# Changing a nanobody against a Catonella glutaredoxin domain-containing protein

The nanobody covered a surface of helices and loops on a glutaredoxin domain-containing protein from Catonella, where acidic side chains lay among arginines and hydrophobic patches. All structures and binding effects described here were predicted by computation, not measured.

Target sequence (possibly one domain of the protein): MITIYGSAMCPDCQNCKYNFDKYGVEYKFLDVHTNLQYLKEFLYHRDTNPVFDRLKKVYDICYPACIDEDGTVFTDWETYLRNKGLEPVYLA

Starting nanobody: QVQLQESGGGLVQAGGSLRLSCAASGSTDRIKSTGWYRQAPGKEREFVAGISYEDRISYADSVKGRFTISRDNDTVYLQMNSLKPEDTAVYYCAARLISSSSLEPPKTYWGQGTQVTVSS

Here is the predicted structure of the unmutated complex.
Amino acid sequence: MITIYGSAMCPDCQNCKYNFDKYGVEYKFLDVHTNLQYLKEFLYHRDTNPVFDRLKKVYDICYPACIDEDGTVFTDWETYLRNKGLEPVYLA
Amino acid sequence: QVQLQESGGGLVQAGGSLRLSCAASGSTDRIKSTGWYRQAPGKEREFVAGISYEDRISYADSVKGRFTISRDNDTVYLQMNSLKPEDTAVYYCAARLISSSSLEPPKTYWGQGTQVTVSS
Repeated sequence: MITIYGSAMCPDCQNCKYNFDKYGVEYKFLDVHTNLQYLKEFLYHRDTNPVFDRLKKVYDICYPACIDEDGTVFTDWETYLRNKGLEPVYLA
Repeated sequence: QVQLQESGGGLVQAGGSLRLSCAASGSTDRIKSTGWYRQAPGKEREFVAGISYEDRISYADSVKGRFTISRDNDTVYLQMNSLKPEDTAVYYCAARLISSSSLEPPKTYWGQGTQVTVSS
């Protein structure tokens, strides 16, 4: 099960959830705008993991922040799907 | 805005090699991933290989072990070894830009394509 920190307002989060639902990827979505504990957990990852460094340089919020079962942090959910042989589909 | 220019296509005999290049220009600091797709006549465009700026790489099963994707700054390369006639297609470079908190809608930018023809 993948843990996802993000926002229901974020287009990339919407696409990520749509694809994970479509392909049956098990996840839980933690909307950081609804719960301060989720926000604190998200900020810990954003502030300590170098995966976010390039995104922060271009003034990005860094959603979705995905945490795999082994603790691997990633934002490139498209690569995650492609490594399972699944092609991302983008909402119009 | 991002512009993508593919190069390196051509005619090659089966078993041969080609190296494709995709040079990006424009707002390249906003690219989050770049990939290669291919389309043979009468077939749907299919994913070949991709690389993210998190340095994660993916390959289609049909090219694993034969193709290698790499990135050097704003140029992404596809080294294609052990080419087969079924690899004959137009190869397209595609880039996805950071859109998670962007005021811009999510968008994929495509190059014009480069022809790869593998003769038997």

Residues are numbered sequentially along each chain, without an antibody scheme, and belong to the nanobody unless assigned to the target. CDR1 lay against target R54 and D12, CDR2 followed target F74 to N83, and CDR3 reached target P11, D60 and E78. Each mutant was built on and compared with the working design, the best so far.

## R96K/S100N

In CDR3, R96 formed a salt bridge with target E78 and a hydrogen bond with target Y90, while S100 hydrogen-bonded to target D60 and the Y63 backbone. Predicted binding was reduced, so the starting nanobody stayed. K96 paired with target D12 and E78 but lost the bond to Y90, and N100 let go of target D60. Those missing bonds may have outweighed the added charge pair.

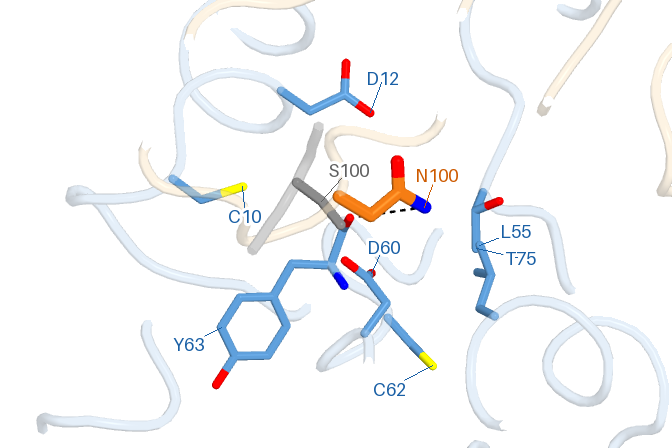
S100N near target D60 and Y63, with the old side chain gray, the new one orange and target residues blue. These views use one predicted model apiece and draw its polar contacts as dashes; some don't hold up in repeat predictions, and the text doesn't count them.

## S58A/I98L/E104Y

S58 in CDR2 rested against target R82. In CDR3, I98 touched target L55 and D60, and E104 had no steady partner. This mutant ranked higher and became the working design. A58 kept target R82, L98 kept only target L55, and Y104 remained free. Elsewhere, E54 gained target F74 and S100 lost its bond to target D60. These contacts did not clearly explain the gain.

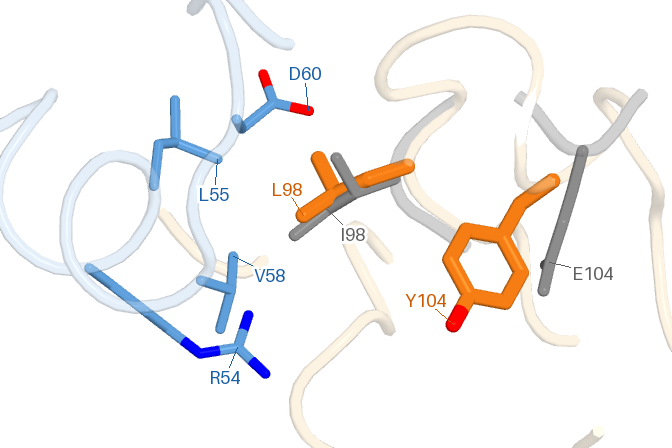
I98L and E104Y, shown with target R54, L55, V58 and D60.

## R56N/A58S/L98S/S100F

R56 in CDR2 lay against target F74 and formed a salt bridge with target D76. A58 touched target R82, L98 touched target L55, and S100 had no lasting contact. The changes were predicted to impair binding severely and were dropped. N56 reached only target T79, S98 traded packing for a hydrogen bond to target D60, and F100 merely grazed that aspartate. Losing both a charge pair and hydrophobic packing probably contributed.

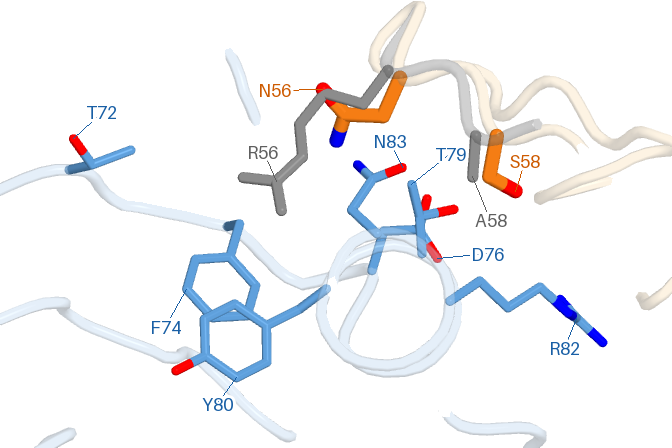
R56N and A58S beside target F74, D76, T79 and R82.

## S33A/R96L

S33 in CDR1 had no steady contact, while R96 paired with target E78 and leaned on target Y90. Predicted affinity was higher, and both changes were kept. A33 brushed target T79, and L96 packed against target E78. K32, S52 and R56 gained packing on target E78, T79 and Y80, respectively. A closer fit along this helix may have compensated for the lost salt bridge.

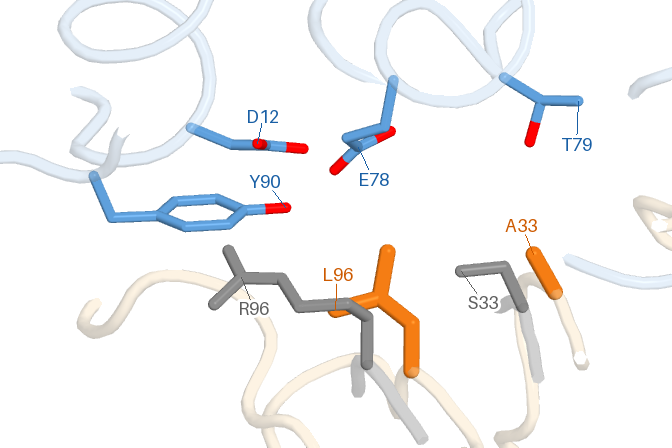
R96L and S33A with target D12, E78, T79 and Y90.

## R30L/L98K/P106F

R30 in CDR1 touched target V58 and hydrogen-bonded to its backbone. In CDR3, L98 sat against target L55 and P106 against target D12. The mutant ranked far lower and was discarded. The nanobody shifted, placing F106 on target L39, F42 and I61, while L30 and K98 found no stable partners. T28, D29 and I31 all lost their backbone hydrogen bonds to target R54, and the new hydrophobic contacts apparently could not compensate.

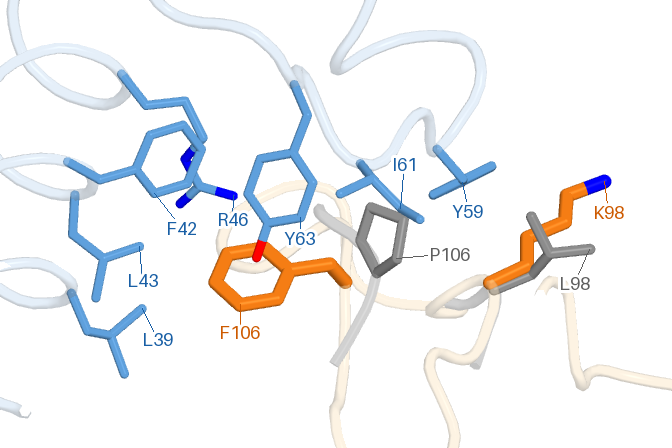
P106F and L98K with target L39, F42 and I61, the old binder overlaid on the new pose.

## I57T/S102E/P105F

The backbone of I57 in CDR2 hydrogen-bonded to target N83. In CDR3, S102 touched target I61 and P105 touched target P11. Predicted binding was greatly reduced, leaving the working design in place. T57 preserved the backbone bond, but the pose moved and neither E102 nor F105 held the target. S52 and R56 also lost packing on target T79 and Y80, suggesting a poorer fit beyond CDR3.

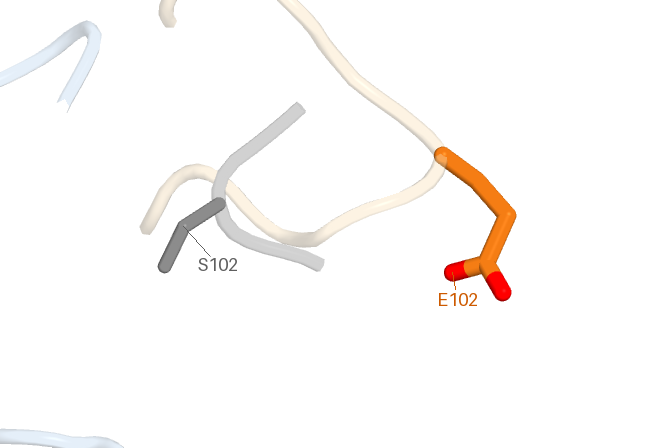
S102E, with the old binder overlaid on the new pose and no target residue close enough to draw.

## R56N/L103F/Y104E

Besides its salt bridge with target D76, R56 packed on target T79 and Y80. L103 and Y104 in CDR3 only skimmed target P11. These changes were expected to hurt binding and were not kept. N56 hydrogen-bonded to target D76 but no longer reached Y80, F103 found target M9, and E104 was free. A short, neutral amide was probably an incomplete substitute for arginine beside an aspartate.

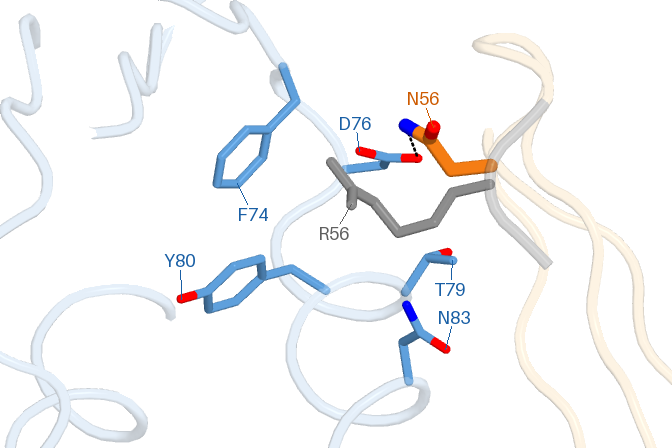
R56N next to target D76, T79 and Y80.

## D55G/L96R/S100E/P106L

D55 in CDR2 and S100 had no steady partners, L96 touched target E78, and P106 touched target D12. Predicted binding was improved, and all four changes entered the working design. G55 and E100 made no lasting contacts. The restored R96 formed salt bridges with target D12 and E78, while K32 lost its bridge to the latter. L106 spread across target P11, D12, N15 and Y90. This broader packing and the double charge pair were plausible causes, though no change was tested alone.

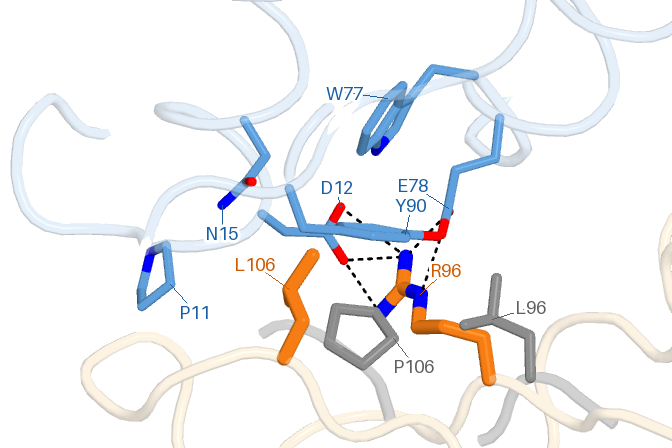
P106L and L96R among target P11, D12, N15, E78 and Y90.

## L98R/L106F

L98 lay against target L55 and D60, and L106 covered target P11, D12, N15 and Y90. Predicted affinity was lower, so both leucines stayed. R98 kept its packing and added a salt bridge to target D60 and a hydrogen bond to the target Y63 backbone. F106 retained only target N15 and Y90. The rigid ring may have fitted worse than leucine, and new polar bonds may not have repaid the cost of displacing water.

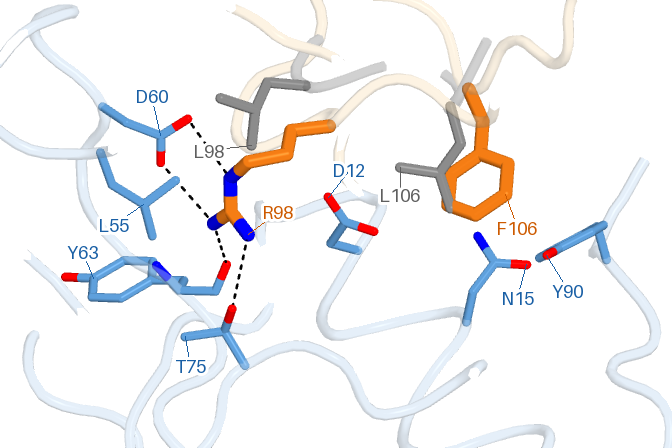
L106F and L98R with target N15, L55, D60, Y63 and Y90.

## S102N/P105G/L106F

S102 lightly touched target M9 and P11, P105 had no steady contact, and L106 filled the patch between target P11 and Y90. The mutant ranked lower and was set aside. N102 was free, G105 grazed target P11, and F106 held only target Y90. Phenylalanine again covered less than leucine, a likely cost, and glycine may also have loosened the loop.

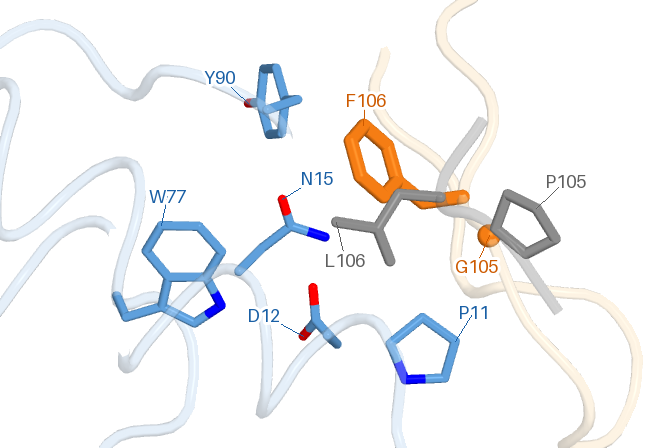
L106F and P105G near target P11, D12, N15 and Y90.

## E54D/I57L/P105L/T108S

E54 in CDR2 packed on target V51, F74, T75 and D76, hydrogen-bonding to the T75 side chain and the backbones of T75 and D76. I57 bonded to target N83, P105 was free, and T108 in CDR3 brushed target Y90. Predicted binding fell sharply, and the changes were rejected.

D54 lost the hydrogen bonds yet stayed near the like charge of target D76, probably because it was one carbon too short to reach its partners. L57 kept its bond, L105 touched target A92, and S108 was free. CDR1 also lost its backbone bonds to target R54.

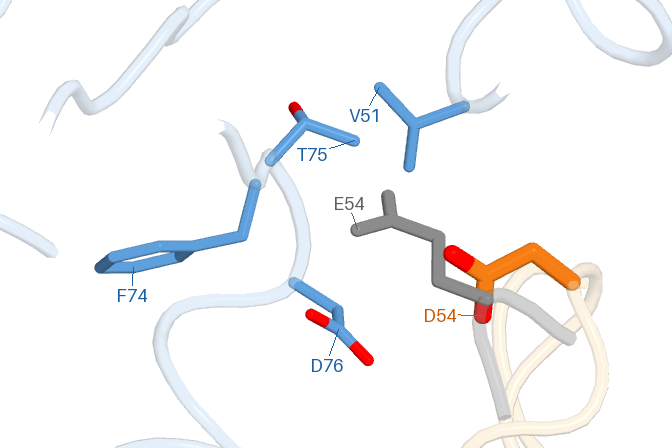
E54D beside target V51, F74, T75 and D76.

## Y53D/E54Y/A58S

Y53 in CDR2 packed on target R54, E54 held its hydrogen-bond network around target T75, and A58 touched target R82 and N83. The mutant ranked much lower and was not adopted. D53 and S58 made only glancing contacts. Y54 hydrogen-bonded to target D76 and the T75 backbone but lost target F74 and the bond to the T75 side chain. Removing the repulsion from target D76 apparently could not offset the looser CDR2 fit.

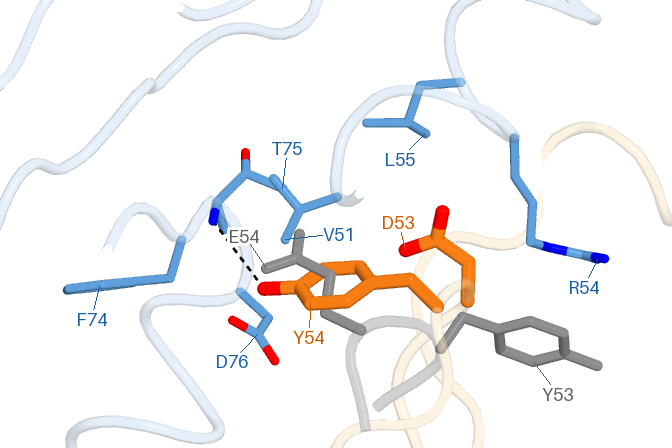
E54Y and Y53D with target V51, R54, T75 and D76.

## R56N/A58S/S102G/Y104E

R56 engaged target D76, T79 and Y80, and A58 met target R82 and N83. S102 and Y104 both skimmed target P11. This combination was expected to hurt binding badly, and the working design stood. N56 kept only target T79 and S58 only target R82, while G102 was free and E104 still grazed target P11. R96 also lost its bridge to target D12. Weakened CDR2 contacts were again a likely cause.

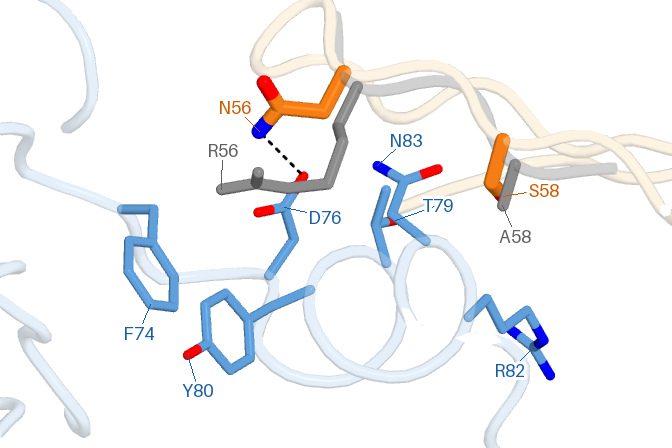
R56N and A58S along target D76, T79, Y80, R82 and N83.

## R96K/L106F/T108G

R96 bridged target D12 and E78, L106 packed between target P11 and Y90, and T108 just reached target Y90. The changes were predicted to impair binding and were left out. K96 preserved both salt bridges, but F106 and G108 had no steady contacts. Lost packing therefore seemed a likelier explanation than the exchange of one positive residue for another.

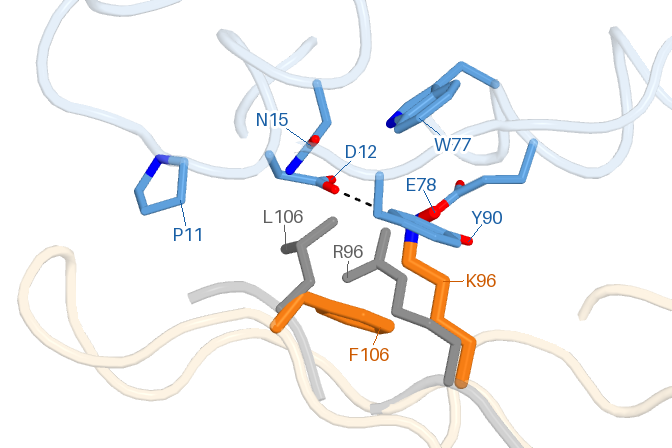
R96K and L106F with target P11, D12, E78 and Y90.

## D29P/R56K/L103F

D29 in CDR1 touched target V58 and made a backbone hydrogen bond to target R54. R56 paired with target D76 and packed on target T79 and Y80, while L103 was free. Predicted affinity was far lower, and nothing was carried forward. P29 kept the bond but lost target V58, and F103 stayed free. K56 touched only target T79, suggesting that a positive charge alone could not replace arginine's broad, flat guanidinium group.

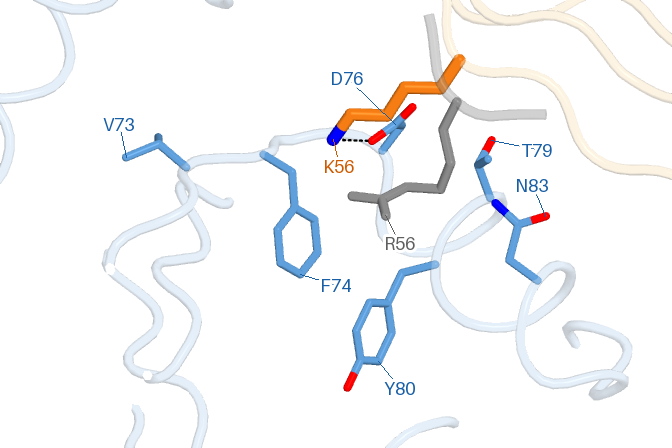
R56K near target D76, T79 and Y80.

## A33Q/R56H/A58L/R96K

A33 grazed target T79, R56 engaged target D76, T79 and Y80, A58 touched target R82 and N83, and R96 bridged target D12 and E78. The mutant ranked far lower and was discarded. Its position on the target could not be modelled reliably, so no contacts could explain the result. Larger residues at 33 and 58 might have crowded the target helix, but that remained conjecture.

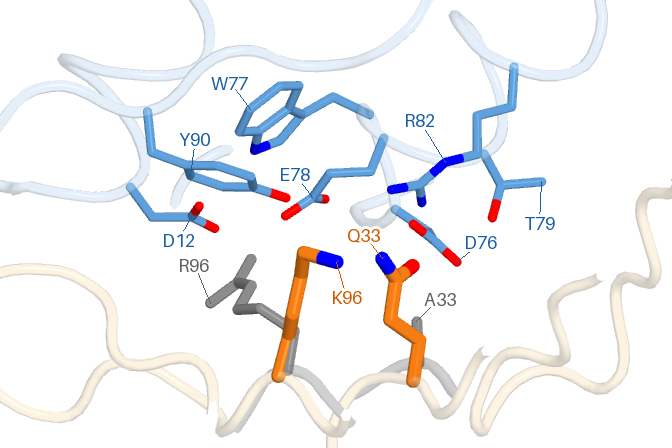
R96K and A33Q with target D12, E78, T79 and Y90.

## What the predictions favor against this target

The best design carried S33A/D55G/S58A/I98L/S100E/E104Y/P106L, with R96 back in place. It ranked far higher than the starting nanobody, and its interface was modelled with confidence.

Final nanobody: QVQLQESGGGLVQAGGSLRLSCAASGSTDRIKATGWYRQAPGKEREFVAGISYEGRIAYADSVKGRFTISRDNDTVYLQMNSLKPEDTAVYYCAARLLSESSLYPLKTYWGQGTQVTVSS

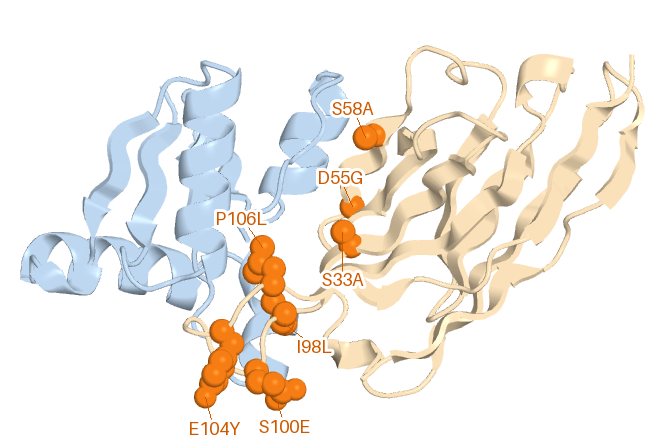
The final complex, with the target pale blue, the binder pale orange and side chains that differ from the start as orange spheres.

Because changes always came in groups, individual preferences remained inferences. The predictions favored a CDR1 backbone hydrogen-bonded to target R54 through residues 28, 29 and 31, with Y53 packed against the same arginine. In CDR2, they favored glutamate at 54 to reach target T75, and arginine at 56 to pair with target D76 and cover T79 and Y80. Small alanines at 33 and 58 suited the helix running through target T79 to N83, where framework Y37 and F47 also held target R82.

The acidic target pair D12 and E78 was met by K32 and R96, although leucine at 96 also appeared in an improved mutant. Leucine suited both 98, against target L55, and 106, across target P11, D12, N15 and Y90.

The predictions argued against replacing E54 or R56, enlarging A58, putting polar or charged residues at 98, and placing phenylalanine at 106. They favored keeping this close fit over adding isolated salt bridges or aromatic bulk.